Substitutions in an antibody Fv modelled against a Lysinibacillus sigma-70 region 4 protein

The starting design is an antibody Fv that sits across a mostly helical, lysine- and arginine-rich face of its target, an RNA polymerase sigma-70 region 4 domain-containing protein from Lysinibacillus. All structures and binding outcomes here are computed, with no experiment behind them.

Target: MKNKRELDKRVERYLKLYPYINKEKIGTLTKDQLIAICINEILNIMPEKEVNFIKYRYFKEWTIEKIAREMSYSTQMIYVIRKKALNKIYYGISHLIK

Starting design: VH: EVQLQQSGPELVQPGASVKISCKTSGYTFTDYQIHWVKQSHGKSLEWIGGIDTEEGEASYKQSFKDKATLTVDKSSSTAYMELNSLTSEDSAVYYCATDDFDYWGQGTLVTVSA VL: DILLTQSPAILSVSPGERVSFSCRASQSVWNNLHWFQQRINGSPRLLIEYASRLESGIPSRFSGSGSGTDFTLTINSVESEDIADYYCQQTENEVLTFGSGTKLEIK

Co-folded model of the target and the binder:
């Protein structure tokens, strides 16, 4: 059984790839396209703070401290938001990455 | 395999300071924060604070802000907690843990004696 | 700070019995409630994440339920190795808190 850190790395890889993947639902979709489409739908229903965290951390590649300063939260609060956001992404895509 | 190895037990006098280490292995140290937790004998667990391992900013529970100082050394993948101005109320086992609390150190017993 | 109240403080049961542990939060934590086991002289061990998600490597006799303010950890058939203290923890807000704990004893 893979440890939790390996699963976290996998989810993070897909989040980093997300901005670069064509999400059009045309023809036979690759596994990466299916995952990116699923992430897109999850992001559309997530709370704004969690979406912003994903954008800043994975799309803009900011450090946790920079995100904290820009969002006017403590770094601990950013880690709370991170945990909630990644949990939602993981459970939304787990059937595709296992 | 993820492991957190803490420094050994400390017997110290009141008023002294102690610095506990938590050496990590099995994952990328800077990816996740490290938490510190206090457990007095026969009592529940109490969160002390957490530290961002990428840039070193710490957050503390209010009651520990003047007691504990959290730091990291990225080059050795080690987190530290320093406890100052020790009193008998600080006698406890202290744990480090990963950000999701799925891995814990073995604990460090601190005993403050007169 | 969010207060977590665990009850009862001590549960004493026979091997093979079903046992349930209660954790109540002073305000809603949604599903951000987690359960830990701590055996004598051991470190805490994560059992259940997000109220009901069984951690990898944890026996299937353990389960969790609840949301909001009322949460339950259940062992459907207690084994001697389950003798331990059990704690709930919330991660809803930036100040993380643990419950007071419930000690499980085997008769």
């Amino acid at each position: 059984m893979k440890n939790k850190r390996e699963l976290d790395k996998r989810v993070e890889r897909y989040l980093k790839l997300y901005p670069y993947i064509n999400k059009e639902k045309i023809g036979t979709l690759t596994k990466d396209q299916l995952i990116a489409i699923c992430i897109n739908e999850i992001l559309n229903i997530m709370p704004e703070k969690e979406v912003n965290f994903i954008k800043y951390r994975y799309f803009k590649e900011w450090t946790i401290e920079k995100i904290a300063r820009e969002m006017s939260y403590s770094t601990q609060m950013i880690y709370v938001i991170r945990k909630k956001a990644l949990n939602k992404i993981y459970y939304g895509i787990s059937h595709l990455i296992k | 395999e993820v492991q957190l190895q803490q420094s050994g037990p400390e017997l110290v006098q009141p008023g002294a300071s102690v610095k506990i280490s938590c050496k990590t292995s099995g994952y990328t140290f800077t990816d996740y924060q490290i938490h510190w937790v206090k457990q007095s004998h026969g009592k529940s667990l109490e969160w002390i604070g957490g530290i961002d391992t990428e840039e070193g900013e710490a957050s503390y529970k209010q009651s520990f802000k003047d007691k504990a100082t959290l730091t990291v050394d990225k080059s050795s993948s080690t987190a530290y907690m320093e406890l100052n101005s020790l009193t008998s109320e600080d006698s406890a086992v202290y744990y480090c843990a990963t950000d999701d609390f799925d891995y814990w150190g073995q604990g460090t017993l601190v005993t403050v004696s007169a | 700070d969010i207060l977590l109240t665990q009850s009862p403080a001590i549960l004493s049961v026979s091997p093979g019995e079903r046992v349930s542990f209660s954790c109540r939060a002073s305000q809603s934590v949604w599903n951000n409630l987690h359960w830990f086991q701590q055996r004598i002289n051991g470190s805490p061990r994560l059992l259940i994440e997000y109220a009901s998600r069984l951690e990898s490597g944890i026996p299937s006799r353990f389960s969790g339920s609840g949301s909001g303010t009322d949460f339950t950890l259940t062992i459907n058939s207690v084994e001697s190795e389950d003798i331990a203290d059990y704690y709930c923890q919330q991660t809803e807000n930036e100040v993380l808190t643990f419950g007071s704990g419930t000690k499980l004893e085997i008769k």

Binder residues are marked HC (heavy chain) or LC (light chain) and numbered sequentially along each chain. Unmarked residues are the target's.

Acidic side chains in HC CDR3 pair with Lys4, Arg5, Arg82 and Lys83. HC CDR1 reaches Lys9 and Tyr79, while HC CDR2 lies against Thr63, Glu65 and Thr75. The LC covers Ser74, Gln76, Met77, Lys84 and Asn87. Each trial modifies the parent, meaning the best design so far.

Trial 1 puts phenylalanine in place of LC Arg53, which hydrogen-bonds to Asn87 and rests on Tyr91, and proline in place of LC Glu94, which hydrogen-bonds to Ser74 and lies against Gln76 and Met77. The binder is predicted to be far looser than the parent. No reliable pose emerges. Neither replacement can supply the old hydrogen bonds, which may be why.

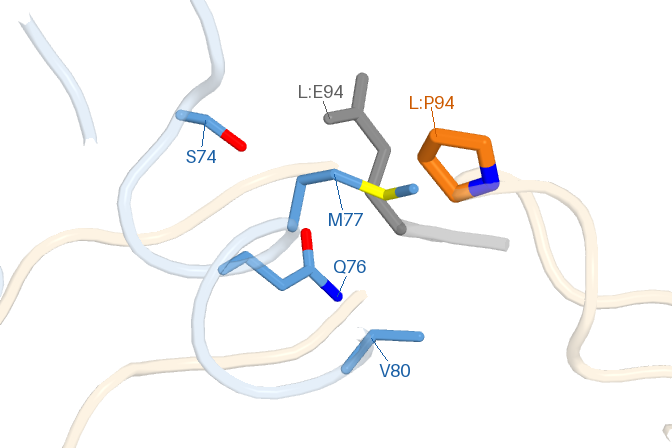
Proline in place of LC Glu94 near Ser74, Gln76, Met77 and Val80, with the old side chain gray, the new one orange and the target's residues blue. These views use one predicted model apiece and draw its polar contacts as dashes; the text goes by what most predictions agree on, which may be fewer bonds.

Trial 2 tries leucine in place of HC Gln33, which hydrogen-bonds to Gln76 and touches Tyr79, and arginine in place of HC Glu57, which contacts Thr75 and the like-charged Glu65. The predicted outcome is a large loss. The complex cannot be placed with confidence, so the cause is unclear, though leucine cannot replace the glutamine's hydrogen bond.

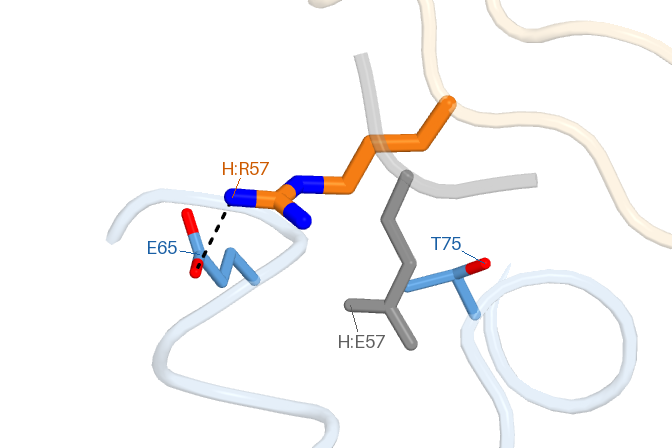
Arginine in place of HC Glu57, with Glu65 and Thr75.

Trial 3 has isoleucine in place of HC Thr28, which grazes Lys9, and phenylalanine in place of HC Tyr103, which grazes Asn3 and Arg5. With these installed, the binder is expected to be about equivalent, and the parent stays. Neither new residue keeps a steady contact, suggesting that both are peripheral in this pose.

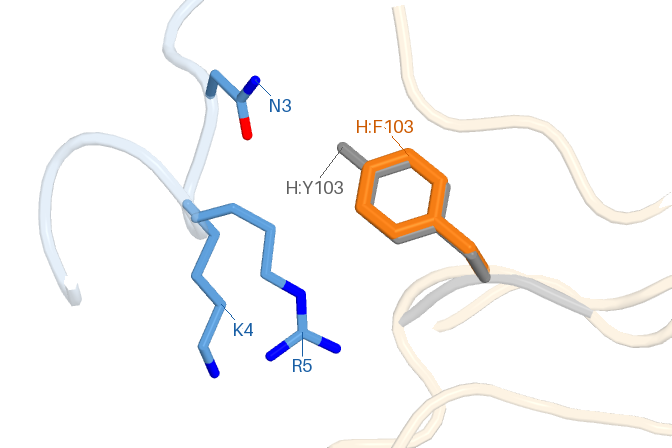
Phenylalanine in place of HC Tyr103, with Asn3, Lys4 and Arg5.

Trial 4 combines tryptophan in place of HC Tyr27, which just reaches Arg5, with phenylalanine in place of LC Arg53, the partner of Asn87 and Tyr91. Predicted binding is looser than the parent's. The tryptophan lies against Arg5, but the phenylalanine only brushes Tyr91 and gives up the Asn87 hydrogen bond. That loss, along with reshuffled salt bridges at Lys4 and Lys83, may outweigh the added packing.

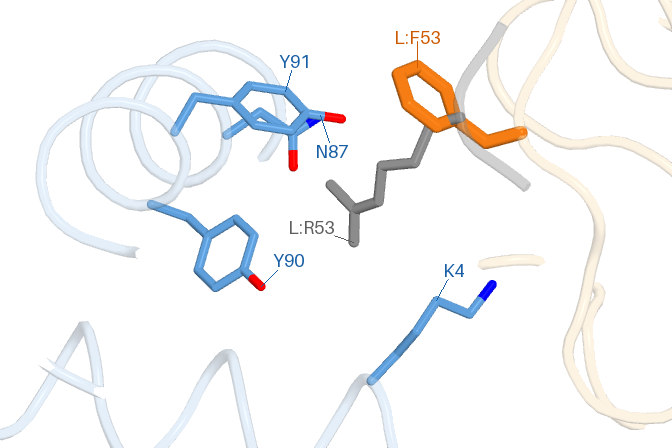
Phenylalanine in place of LC Arg53, with Lys4, Asn87, Tyr90 and Tyr91.

Trial 5 puts alanine in place of HC Tyr32, which packs against Arg5 and Arg82, and aspartate in place of LC Glu94, the partner of Ser74. The computed result is a loss, with no dependable pose. Both side chains shrink, plausibly leaving the arginines uncovered and Ser74 out of reach.

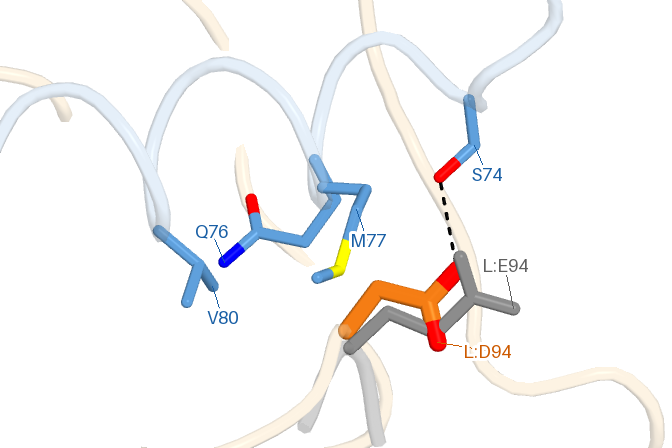
Aspartate in place of LC Glu94, with Ser74, Gln76, Met77 and Val80.

Trial 6 tries glycine in place of HC Glu55, which hydrogen-bonds to Thr63 but crowds Glu65, and serine in place of HC Asp100, which bridges to Lys4 and Lys83 but sits near Asp8. The binder is expected to be far superior and becomes the parent. Both new residues make only glancing contact. HC CDR2 resettles, losing backbone hydrogen bonds to Glu65, while HC Asp52 gains packing on Ile64 and Thr75 and HC Glu54 bonds to the Ile64 backbone. Relief of charge repulsion at either site could explain the gain.

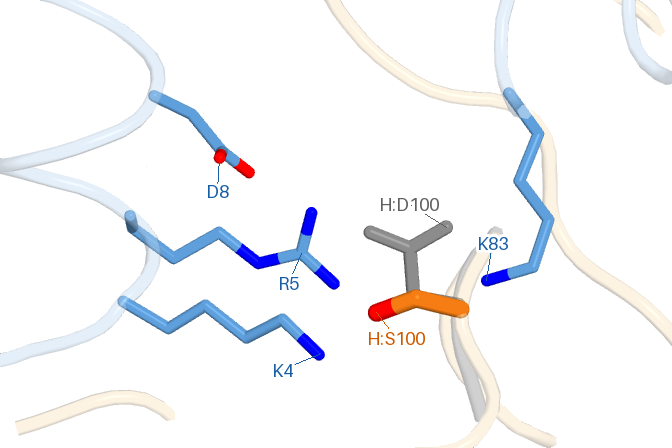
Serine in place of HC Asp100, with Lys4, Arg5, Asp8 and Lys83.

Trial 7 has phenylalanine in place of both HC Asp52 and LC Glu94. The former sits against Ile64, Thr75 and Tyr79, hydrogen-bonding to the tyrosine, and the latter bonds to Ser74 and Gln76. Binding is predicted to be much looser, and no trustworthy pose results. Bulky nonpolar rings probably fit poorly at one or both of these polar sites.

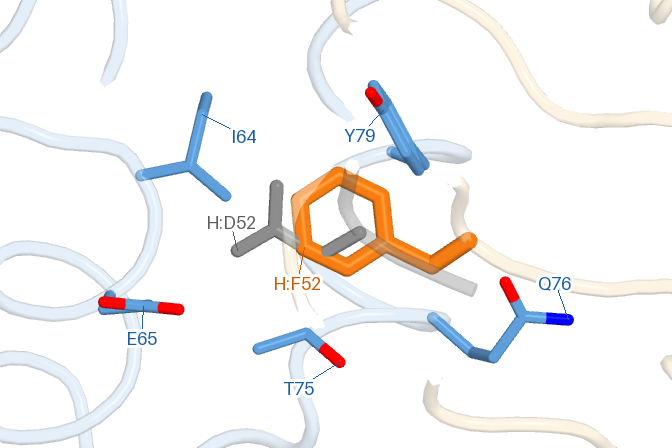
Phenylalanine in place of HC Asp52, with Ile64, Glu65, Thr75, Gln76 and Tyr79.

Trial 8 puts glutamate in place of HC Asp99, which bridges to Arg5 and Arg82, and aspartate back in place of HC Ser100, which skims Lys4, Arg5 and Lys83. The predicted outcome is a gain, and this design becomes the parent. The longer glutamate keeps Arg82, releases Arg5 and packs against Tyr79. The aspartate recovers Lys83 despite nearby Asp8, which now hydrogen-bonds to HC Tyr32. Either substitution could be responsible, but the result hints that trial 6 owed more to its glycine than to its serine.

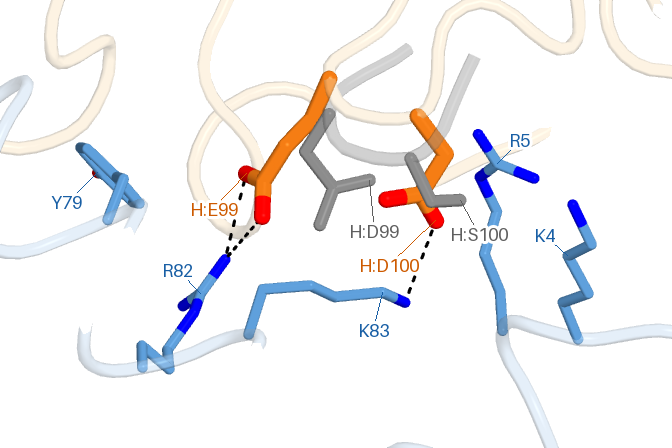
Glutamate in place of HC Asp99 and aspartate in place of HC Ser100, with Lys4, Arg5, Tyr79, Arg82 and Lys83.

Trial 9 pairs leucine in place of HC Gln33, the partner of Gln76 and Tyr79, with aspartate in place of HC Glu99, which contacts Tyr79 and Arg82. The binder is expected to be far inferior. The aspartate keeps both contacts, whereas the leucine touches Gln76 and Tyr79 without a hydrogen bond. HC Asp52 also leaves Ile64 and approaches Glu65. Weakened polar anchoring at Gln76 is a likely contributor.

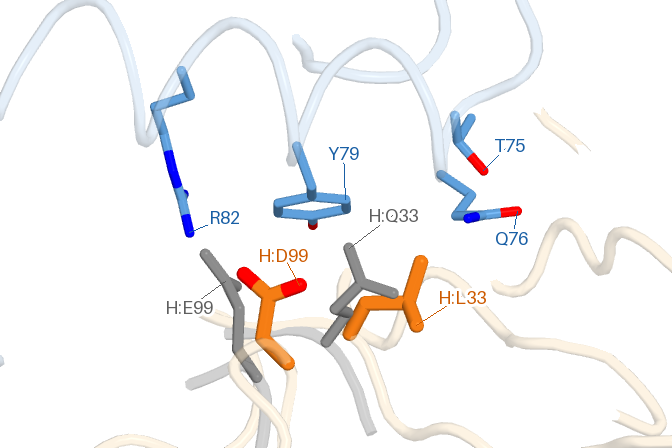
Leucine in place of HC Gln33 and aspartate in place of HC Glu99, with Thr75, Gln76, Tyr79 and Arg82.

Trial 10 tries arginine in place of HC Glu54, which bridges to Arg57 and contacts Thr63 and Ile64, and phenylalanine in place of HC Gly55, which grazes Glu65. Predicted binding is looser than the parent's. The pose shifts, with the phenylalanine on Glu65 and Thr75 and the new arginine just brushing Tyr79. Charge reversal beside Arg57, the added bulk, or both may displace the loop.

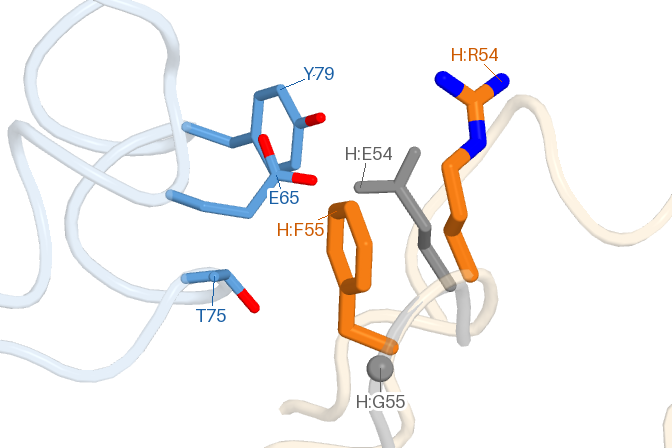
Arginine in place of HC Glu54 and phenylalanine in place of HC Gly55, with Glu65, Thr75 and Tyr79, the old binder overlaid on the new pose.

Trial 11 has asparagine in place of HC Asp52, which hydrogen-bonds to Tyr79, and glycine in place of HC Asp100, which bridges to Lys83. The computed outcome is a large loss, without a credible pose. Since serine was tolerated at HC 100, suspicion falls on the weaker hydrogen-bond acceptor at HC 52, although glycine could also loosen CDR3.

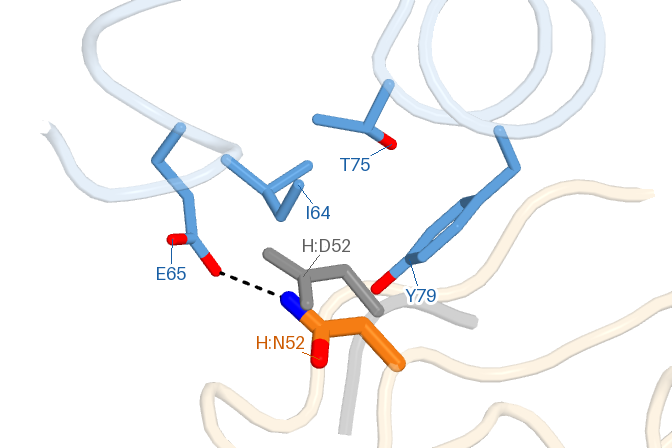
Asparagine in place of HC Asp52, with Ile64, Glu65, Thr75 and Tyr79.

Trial 12 puts aspartate in place of HC Glu99, the partner of Tyr79 and Arg82, and arginine in place of LC Glu92, which holds Lys84 through a salt bridge and a backbone hydrogen bond. The binder is expected to be far inferior. The aspartate retains Arg82 but leaves Tyr79, and the arginine only skims Val80 and Lys84. Facing a lysine with another positive charge is probably costly, and the shorter acid may add to the damage.

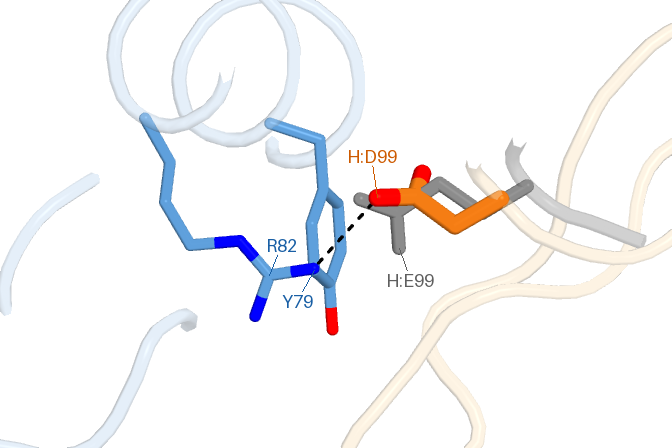
Aspartate in place of HC Glu99, with Tyr79 and Arg82.

Trial 13 tries glycine in place of LC Asn32, which grazes Lys84, and threonine in place of LC Glu94, which bonds to Ser74 and Gln76. Binding is predicted to be much looser. The glycine makes no lasting contact. The threonine lies against Gln76 and Met77 but forms neither hydrogen bond, and HC Gln33 loses its bond to Gln76 too. This patch seems to need more than packing.

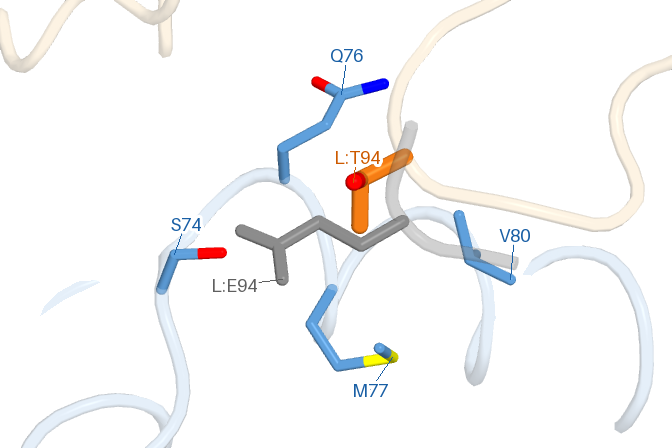
Threonine in place of LC Glu94, with Ser74, Gln76, Met77 and Val80.

Trial 14 has isoleucine in place of HC Gln33 and tyrosine in place of HC Asp52. Both old residues touch Tyr79, and they hydrogen-bond to Gln76 and Tyr79 respectively. The predicted outcome is a large loss, and the pose is unresolved. The substitutions plausibly strip polar contacts and crowd Tyr79.

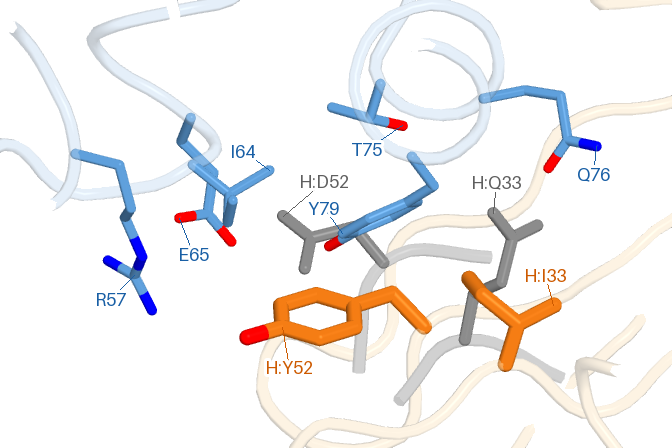
Tyrosine in place of HC Asp52 and isoleucine in place of HC Gln33, with Arg57, Ile64, Glu65, Thr75, Gln76 and Tyr79.

Trial 15 puts phenylalanine in place of both HC Tyr27, now resting on Arg5, and LC Leu96, which scarcely reaches Gln76. The binder is expected to be superior and becomes the parent. HC Phe27 keeps the Arg5 contact, and LC Phe96 packs against Val80. HC Glu99 also gains a bridge to Lys83, and LC Tyr50 a hydrogen bond to Asn87. Covering the hydrophobic valine is a plausible reason, though neither substitution is tested alone.

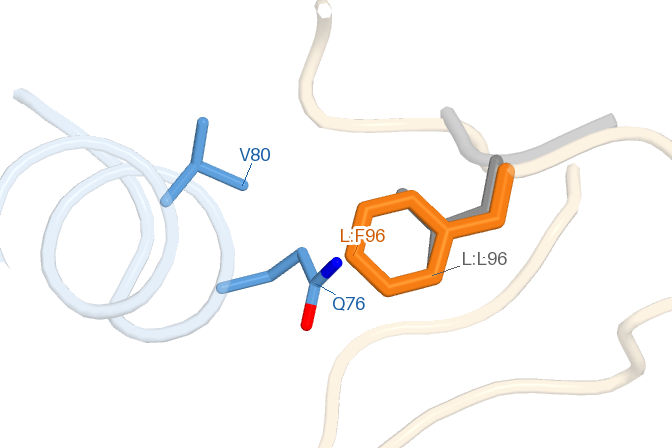
Phenylalanine in place of LC Leu96, with Gln76 and Val80.

Trial 16 tries lysine in place of HC Tyr32 and histidine in place of HC Tyr103. Both tyrosines now lie against Arg5, and HC Tyr32 also hydrogen-bonds to Asp8. Predicted binding is far looser than the parent's. Neither replacement holds a contact, and the pose moves, bringing LC Trp30 onto Ile45, Met46 and Lys88. Removing aromatic packing and adding positive charge beside Arg5 probably dislodges this edge.

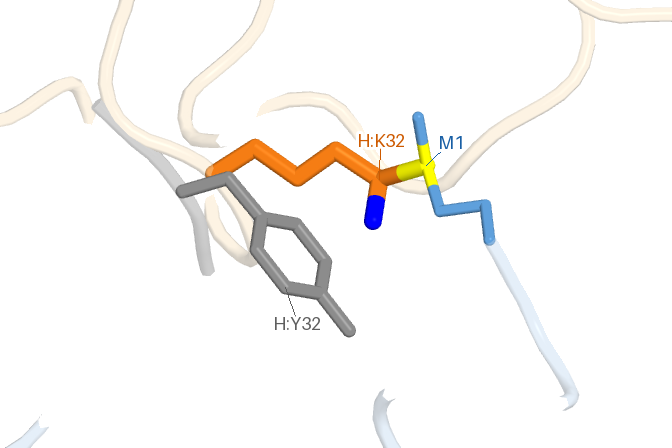
Lysine in place of HC Tyr32, with Met1, the old binder overlaid on the new pose.

Trial 17 has lysine in place of HC Glu57, which rests on Thr75, and threonine in place of LC Asn93, which grazes Val80. The computed outcome is a wash, so the parent stays. The lysine brushes Glu65 and Thr75 without a salt bridge, and the threonine still only grazes Val80. Both positions appear permissive in this parent.

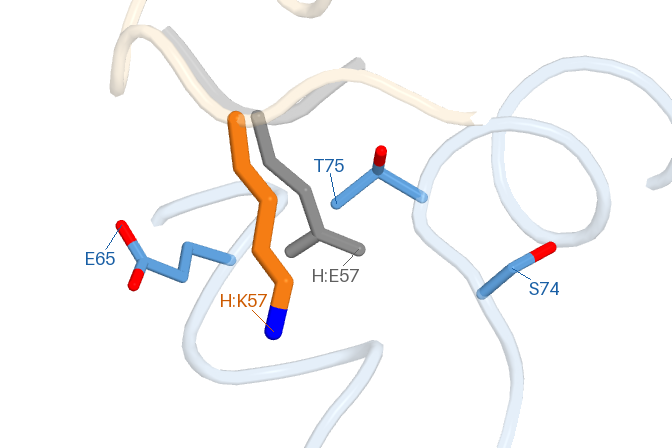
Lysine in place of HC Glu57, with Glu65, Ser74 and Thr75.

The best design overall comes from trial 15. It differs from the start by HC Phe27, HC Gly55, HC Glu99 and LC Phe96, has a confidently modelled interface, and is predicted to bind far better.

Final design: VH: EVQLQQSGPELVQPGASVKISCKTSGFTFTDYQIHWVKQSHGKSLEWIGGIDTEGGEASYKQSFKDKATLTVDKSSSTAYMELNSLTSEDSAVYYCATEDFDYWGQGTLVTVSA VL: DILLTQSPAILSVSPGERVSFSCRASQSVWNNLHWFQQRINGSPRLLIEYASRLESGIPSRFSGSGSGTDFTLTINSVESEDIADYYCQQTENEVFTFGSGTKLEIK

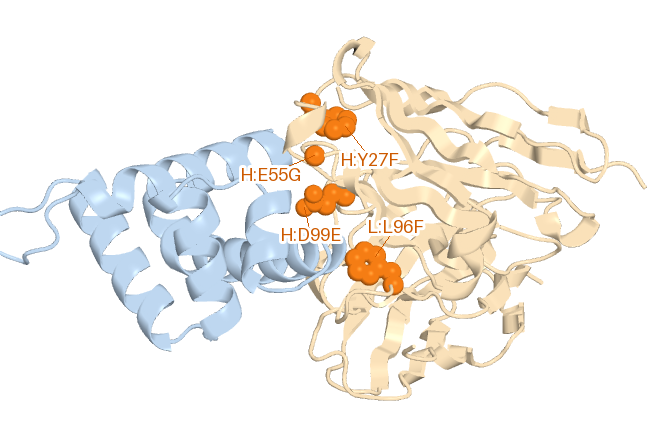
The whole final complex, with the target pale blue, the binder pale orange and the side chains that differ from the start as orange spheres.

Because the substitutions come in pairs, preferences at single positions remain inferences. The predictions favor acids facing the target's basic residues: HC Glu99 and HC Asp100 at Arg82 and Lys83, HC Asp102 at Lys4 and Arg5, HC Asp31 at Lys9, HC Glu54 at Arg57 and LC Glu92 at Lys84. Beside the acidic Glu65, they favor a small, uncharged glycine at HC 55.

Around Ser74, Gln76 and Tyr79, they favor the hydrogen-bonding side chains of LC Glu94, HC Gln33 and HC Asp52, and every trial that replaces one of these fares worse. Aromatic rings suit HC 27, HC 32 and HC 103 around Arg5, and LC 96 against Val80. The changes to avoid are positive charge facing Arg5, Arg57 or Lys84, bulk at HC 52 or HC 55, and trading hydrogen bonds for nonpolar contact at Ser74, Gln76 or Tyr79.